Designing a helical minibinder against FlgF

The target was FlgF, a protein of the rod in the bacterial flagellar basal body. Its site was a long, largely hydrophobic helical surface, with segments from near both ends of the chain lying side by side.

Target sequence: MASDFQSLYVLASGLFYQQRKLEVVSNNLANLNTNGFKKVLLTAQALPVKEPEGGKAFSPSPQRAENNFVYPIMGKQKVDTSGGELKKTGNPLDMAINGDGFFAVKVGGKILYTRDGHFLLDKNGYLVNQSGFPVVDENGNKILIGRSSLAEVRVTRDGVIFVRTRRVAKLKIVQLSGVKHIGNNLYIGEEKPAKNYEVVQGFVEGSNVNPVEEMVKMIETVRAYEAFANGMKALDENNSKLINGVLKA

Starting binder, a minibinder of 90 residues: GIPETIAQMYVVADIIAGKYEKLLKLIERYMKLDGKSEDDRKEMAKIIAQMLEVLDEIIDDYDDLLALIAKLMQEIKEEEDRRGRRRHHH

Computed backbone of the complex, before any changes:
Amino acid sequence: MASDFQSLYVLASGLFYQQRKLEVVSNNLANLNTNGFKKVLLTAQALPVKEPEGGKAFSPSPQRAENNFVYPIMGKQKVDTSGGELKKTGNPLDMAINGDGFFAVKVGGKILYTRDGHFLLDKNGYLVNQSGFPVVDENGNKILIGRSSLAEVRVTRDGVIFVRTRRVAKLKIVQLSGVKHIGNNLYIGEEKPAKNYEVVQGFVEGSNVNPVEEMVKMIETVRAYEAFANGMKALDENNSKLINGVLKA
Amino acid sequence: GIPETIAQMYVVADIIAGKYEKLLKLIERYMKLDGKSEDDRKEMAKIIAQMLEVLDEIIDDYDDLLALIAKLMQEIKEEEDRRGRRRHHH
Repeated sequence: MASDFQSLYVLASGLFYQQRKLEVVSNNLANLNTNGFKKVLLTAQALPVKEPEGGKAFSPSPQRAENNFVYPIMGKQKVDTSGGELKKTGNPLDMAINGDGFFAVKVGGKILYTRDGHFLLDKNGYLVNQSGFPVVDENGNKILIGRSSLAEVRVTRDGVIFVRTRRVAKLKIVQLSGVKHIGNNLYIGEEKPAKNYEVVQGFVEGSNVNPVEEMVKMIETVRAYEAFANGMKALDENNSKLINGVLKA
Repeated sequence: GIPETIAQMYVVADIIAGKYEKLLKLIERYMKLDGKSEDDRKEMAKIIAQMLEVLDEIIDDYDDLLALIAKLMQEIKEEEDRRGRRRHHH
């Protein structure tokens, strides 16, 4: 009876980890074609022992040290900021960063970050992302391009925007540490100086998701599930004595 | 009770196994394509969409299986409590 609880706990913990892995895989694959998308990695992490909030009955613990059970595995998610493929579009408002760094946009008075350089002009001629949020310059200000000069827009390798010969602004491009997704293909993190980058006009950066790598992870979950299913069958065979005892009483 | 919960767990586990077989077939179909033609690229995109659908179904089925495991743990605990009470009342 006590070992049956521990066996069920181990099975549930393993299944929970595989579910998280599939969620990460599914999210990465769903963004295979999302410009500038940075894939999420799931790494195994030993669960720290601490009292559950609200006094829940189920509390994870290291089981391997005492009863030869598998230590509970809790996945930790990390954003992989490695570069995606640069894709030529020929659009003068498309920009890609070759190297390190993120573009910056202003959302509700906050600066948020993106690698998606597919930009547009709003009705007033300001440079915006696909959600309509202003792309900002190095001073945090909106960038006025003007709607009638699109073919004359030039962006230098260090991120300076010209319209014909007129210098308009320099893009805010920063490196980030502690990168996290916050939706709408935007990121947060701690700003660091961006030093090793080149802005490439007429290109967009693709996702850094590799679908074959995600499929390898799927195959790994199939193998882990087979082991889980075998463990469940073994547990059922061990519990037949309990079932027989209850039914005969 | 315990026998019914175990039976339900096998039903959900068989559903998940079948969907994993479907997922493996989708992976096999994808790996046969090289993406050099527009037709191949369109087929690869369709396969990815099918994979996403199957993955979402498996993820949801995992919720069902986890819930059944929790139910079984509770049922075993209740049976242990009943056995303890019967011993003390002899």

The binder's first helix lay mainly along target residues Pro211 to Ile243, and its second mainly along Met1 to Ala30. All structures were modelled, and every verdict on binding was a prediction drawn from them, with nothing measured. A script chose the replacements, always in the binder, and each design was built on and compared with the running best, initially the starting sequence.

1. Ile16 to Gly and Tyr20 to Asn left predicted binding about the same, and neither was kept. Gly16 all but lost contact with the target's Tyr225. Asn20 still reached target Val222 and Tyr225, but no longer Leu22 or Thr221. New contacts elsewhere, including binder Leu65 against Tyr225, may have compensated.

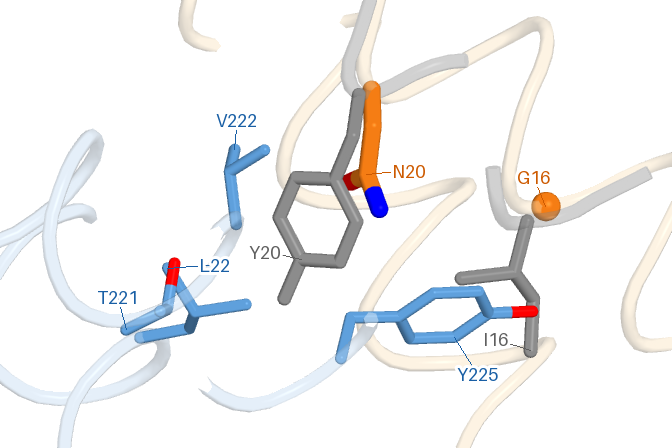
Tyr20 to Asn and Ile16 to Gly beside target Leu22, Thr221, Val222 and Tyr225, with old side chains gray, new ones orange and target residues blue. Here and below, any dashes link polar atoms that lie close in one sampled model; the discussion ignores those that don't recur across predictions.

2. With Tyr10 to Glu, Tyr30 to Val, Leu55 to Tyr and Glu80 to Met, the design ranked far lower. The model could not place it reliably, so only the old contacts offered clues. Binder Tyr10 had hydrogen-bonded to target Asp236, which a glutamate might repel, while Leu55 had fitted against target Ser26 and Met218, where a ring might be too bulky.

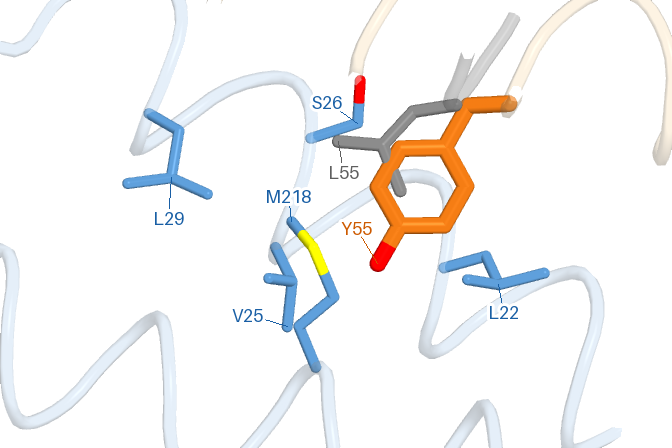
Leu55 to Tyr among target Leu22, Val25, Ser26, Leu29 and Met218.

3. Tyr10 to Ala and Glu79 to Gln decreased predicted affinity. Ala10 still touched the target's Asp236, but gave up the hydrogen bond and the packing against Met232. Position 79 only grazed the target in either form, so losing the ring seemed the likelier cause.

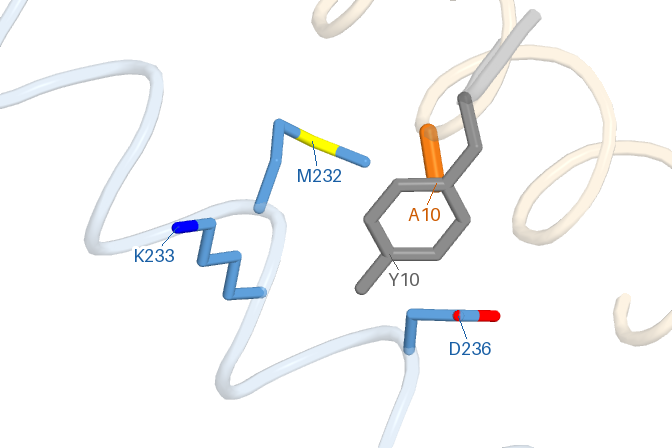
Tyr10 to Ala near target Met232, Lys233 and Asp236.

4. Tyr30 to Arg, Leu52 to Arg, Lys77 to Gln and Glu80 to Ser made binding much less likely, by the model. No dependable complex emerged. Tyr30 had covered target Pro211 and Met215, and Leu52 had nestled against target Ser26, Leu29 and Ala30. Burying charges on these mostly nonpolar patches was plausibly costly.

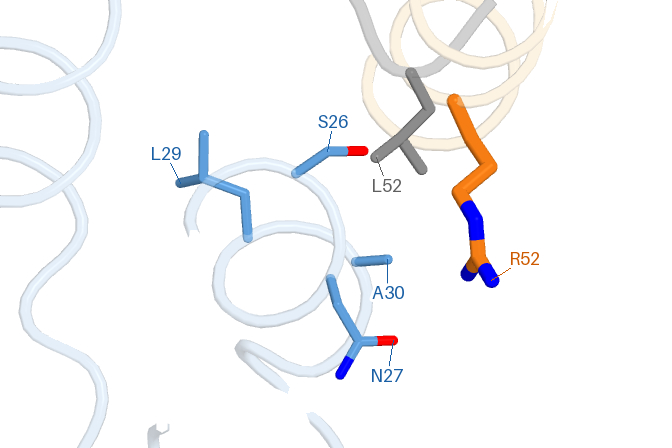
Leu52 to Arg beside target Ser26, Asn27, Leu29 and Ala30.

5. For Ile48 to Glu, Ile59 to Phe, Ile69 to Leu and Glu80 to Thr, predicted binding was far weaker. The binder's position was again uncertain. Glu48 may have brought charge too near the target's Leu29 and Met215, and Phe59 may have overfilled the space isoleucine had occupied against target Leu22 and Glu23.

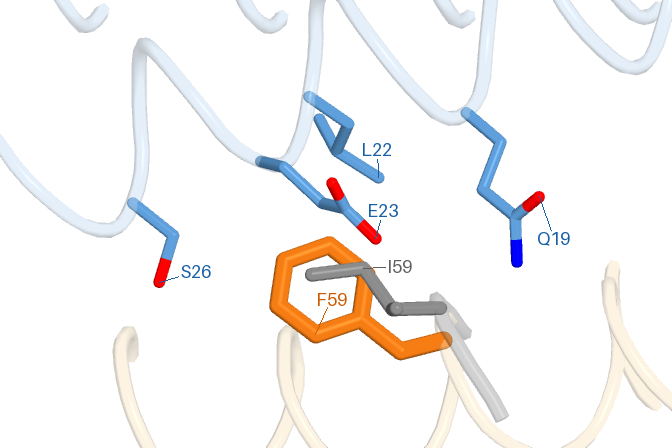
Ile59 to Phe with target Gln19, Leu22, Glu23 and Ser26.

6. Met31 to Leu and Leu65 to Met increased predicted affinity, and this design became the running best. Leu31 kept contact with target Val212 but let go of Met215. Met65 retained target Leu15 and Phe228 and also reached Met232. Its longer, flexible side chain probably suited this hydrophobic patch, although neither replacement was tested alone.

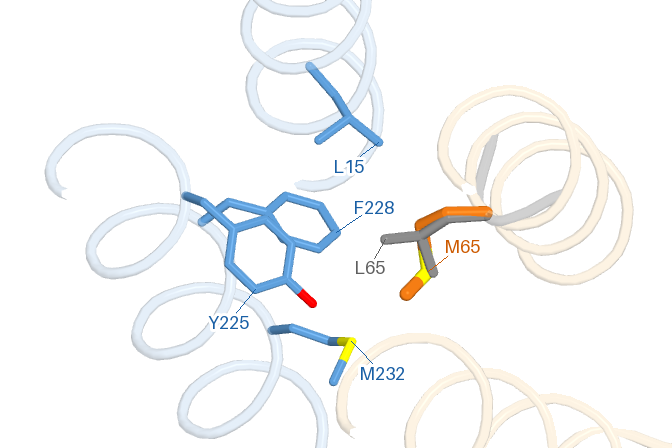
Leu65 to Met among target Leu15, Tyr225, Phe228 and Met232.

7. The design with Ala13 to Leu, Tyr20 to Pro, Ile27 to Thr and Leu72 to Gln ranked lower. Leu13 added packing against target Tyr225, Phe228 and Met232. However, Pro20 held only target Val222, losing Tyr225 and a hydrogen bond that Tyr20 made to Thr221 in the running best, and Thr27 lost target Met218. Proline may also have strained the helix.

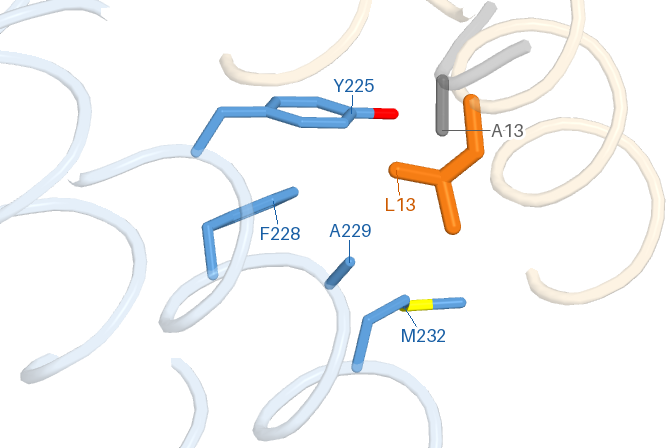
Ala13 to Leu facing target Tyr225, Phe228, Ala229 and Met232.

8. Tyr30 to Val, Ile48 to Ser, Ile58 to Leu and Glu80 to Trp were together computed to be highly unfavorable. Val30 no longer reached the target's Pro211, Ser48 left its Leu29, and Leu58 scarcely brushed its Leu22. Trp80 simply kept the contact with target Met1. Thinner hydrophobic packing at several points probably added up.

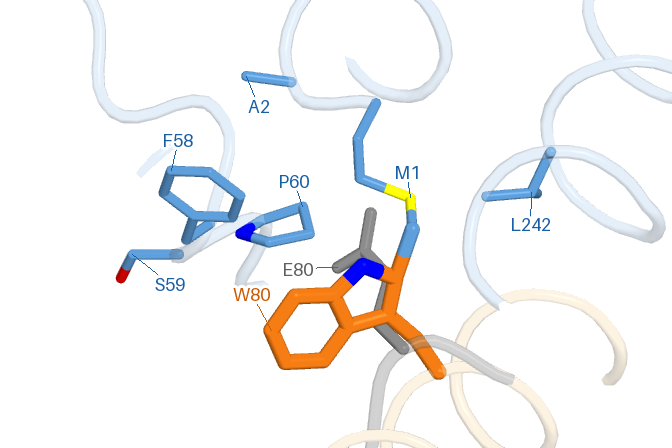
Glu80 to Trp near target Met1, Ala2, Phe58, Ser59, Pro60 and Leu242.

9. Predicted binding was weaker with Tyr20 to Asp, Tyr30 to Trp, Ile48 to Leu and Ile76 to Met. Trp30 and Leu48 kept their partners, and Met76 spread from target Met1 to Asp4, Phe5 and Leu8. Asp20, however, lost target Thr221 and Tyr225 and put a charge beside Val222, which may have outweighed that gain.

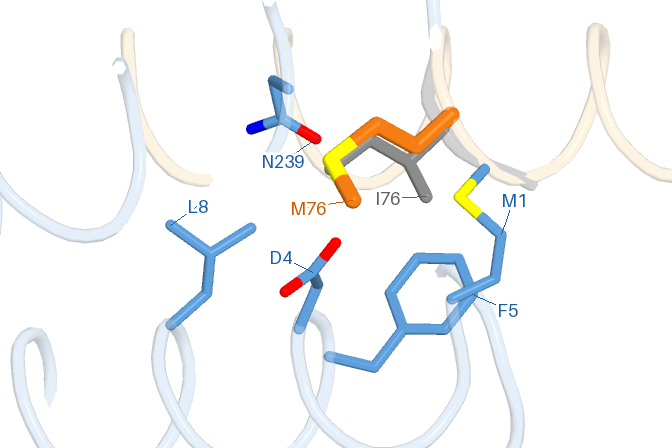
Ile76 to Met beside target Met1, Asp4, Phe5, Leu8 and Asn239.

10. Ile59 to Ser and Tyr62 to Ser sharply decreased predicted affinity. Ile59 had rested on target Gln19, Leu22 and Glu23, with a backbone hydrogen bond to Gln19, whereas Ser59 hardly met the surface. Tyr62 had bridged both target segments through Leu15, Gln18, Gln19 and Tyr225, but Ser62 kept only Gln19. The small serines probably left the middle of the interface underfilled.

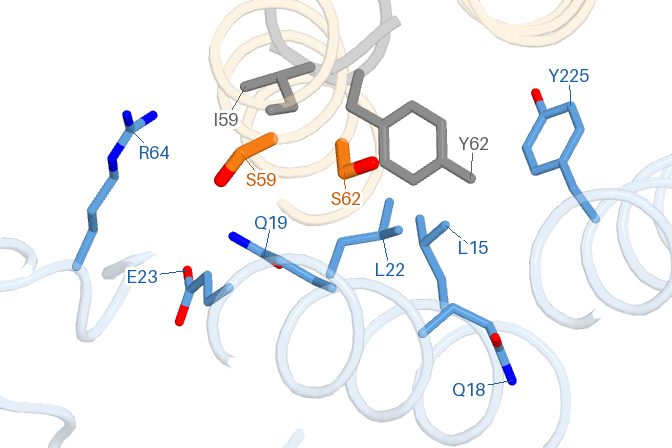
Tyr62 to Ser and Ile59 to Ser with target Leu15, Gln18, Gln19, Leu22, Glu23, Arg64 and Tyr225.

11. Combining Ile48 to Leu, Tyr62 to Asn, Glu79 to Asp and Arg86 to Ile gave a design that ranked far lower. Leu48 still met target Leu29, and positions 79 and 86 were peripheral. Asn62 held target Leu15 and Gln19 but lost Gln18 and Tyr225, again suggesting that the bridging ring mattered.

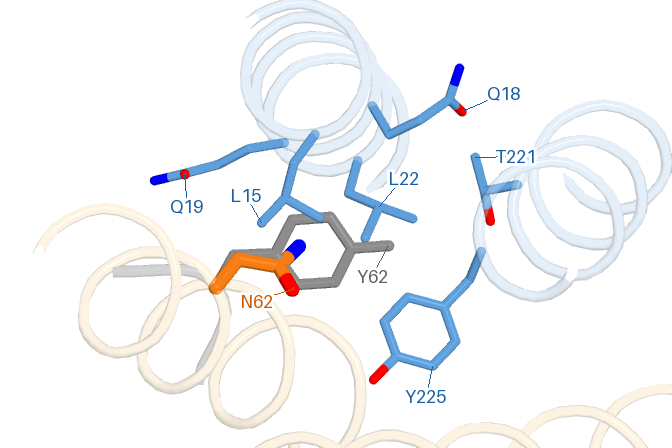
Tyr62 to Asn among target Leu15, Gln18, Gln19, Leu22, Thr221 and Tyr225.

12. After Ile27 to Met, Leu55 to Arg, Ile59 to Tyr and Arg86 to Val, the binder was much less likely to bind, by the model. It found no trustworthy placement. Arg55 would have put a long, charged side chain where leucine had met target Ser26 and Met218, and Tyr59 may have crowded target Leu22 and Glu23.

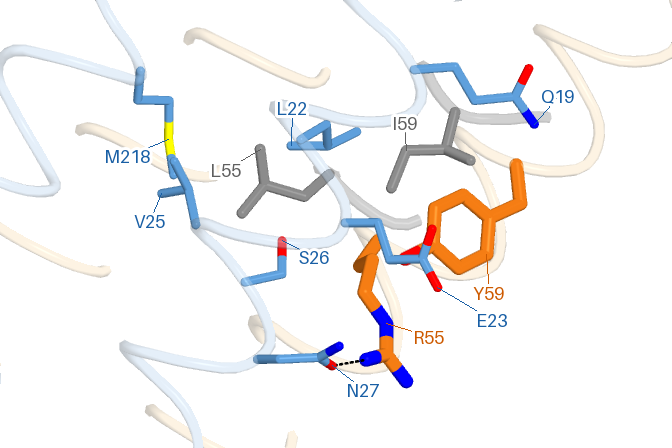
Leu55 to Arg and Ile59 to Tyr near target Gln19, Leu22, Glu23, Val25, Ser26, Asn27 and Met218.

13. Lys32 to Ala and Glu75 to Asp left the ranking essentially unchanged and were not carried forward. Neither position made lasting contact with the target before or after, which probably explained the indifference.

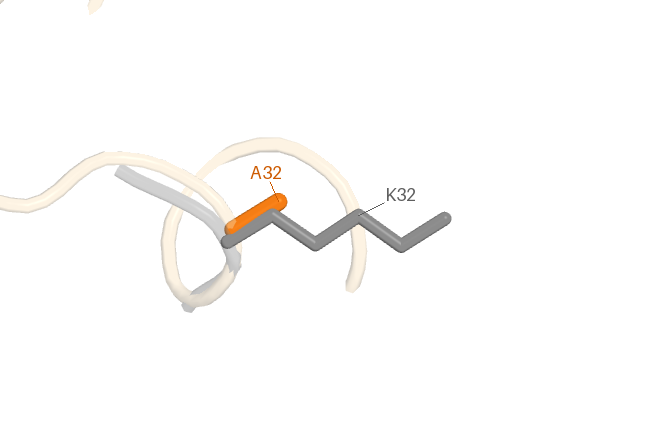
Lys32 to Ala, with no target residue close enough to draw.

14. With Tyr10 to Phe, Lys19 to His, Tyr20 to His and Asp63 to Ser, predicted binding was stronger, giving a new running best. Phe10 packed against target Met232 and Asp236 without the old hydrogen bond. His20 kept target Val222 and Tyr225 but released Thr221, which binder Tyr62 now reached, along with Leu22. Ser63 preserved the hydrogen bond to target Gln19, and His19 stayed off the interface. The smaller ring at position 20 may have let Tyr62 settle in, but no single replacement could be credited.

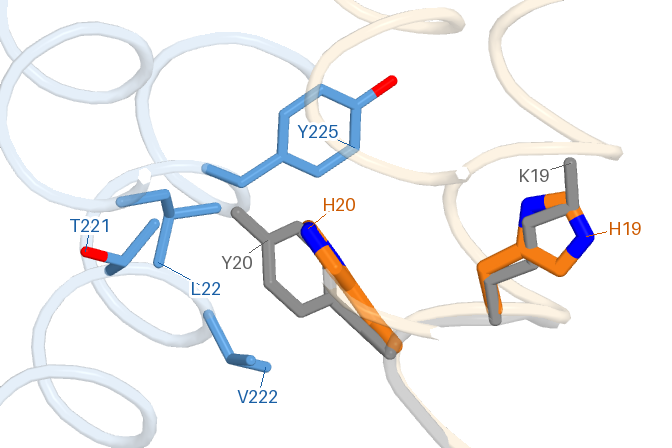
Tyr20 to His and Lys19 to His, shown with target Leu22, Thr221, Val222 and Tyr225.

15. Ile6 to Met, Ile69 to Gln, Met73 to Gln and Glu80 to Asn made no clear difference to predicted affinity, so the running best stood. Met6 gained target Leu235, and Gln73 traded packing on target Phe5 for a hydrogen bond to its backbone. Both glutamines lost target Leu8, and Asn80 left target Met1. Gains and losses appeared to balance.

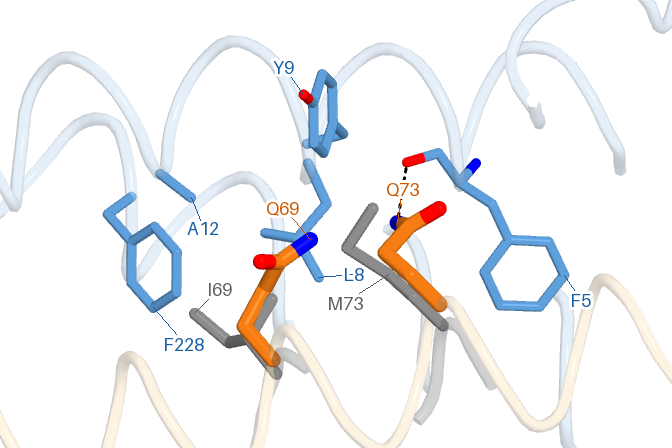
Ile69 to Gln and Met73 to Gln beside target Phe5, Leu8, Tyr9, Ala12 and Phe228.

The best overall was design 14, which also carried Leu31 and Met65 from design 6. It ranked higher than the start, and its interface was predicted with confidence.

Final binder: GIPETIAQMFVVADIIAGHHEKLLKLIERYLKLDGKSEDDRKEMAKIIAQMLEVLDEIIDDYSDMLALIAKLMQEIKEEEDRRGRRRHHH

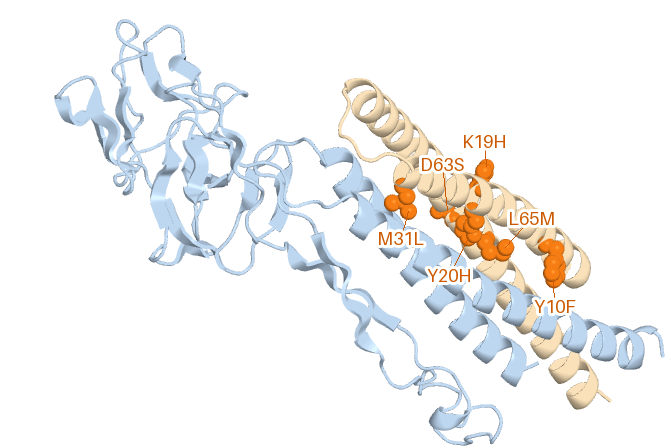
The final complex, with the target pale blue, the binder pale orange and side chains that differ from the start as orange spheres.

Overall, the predictions favored a continuous hydrophobic face centered on binder Tyr62, whose ring spanned target Leu15, Leu22 and Tyr225. Around it they favored aliphatic side chains at binder positions 27, 48, 52, 55, 58 and 59, and a flexible methionine at 65, reaching target Met232. The best design also had rings at binder position 10 against target Met232, at 20 against Val222 and Tyr225, and at 30 against Pro211 and Met215. A small polar residue at binder position 63 sufficed to hydrogen-bond to target Gln19, and positions 69 and 73 tolerated glutamine.

Since replacements always came in groups, the warnings remained inferences. The predictions argued against small polar residues at binder positions 59 and 62, bulky rings at 55 and 59, proline or aspartate at 20, loss of the rings at 10 and 30, and charges on the hydrophobic face.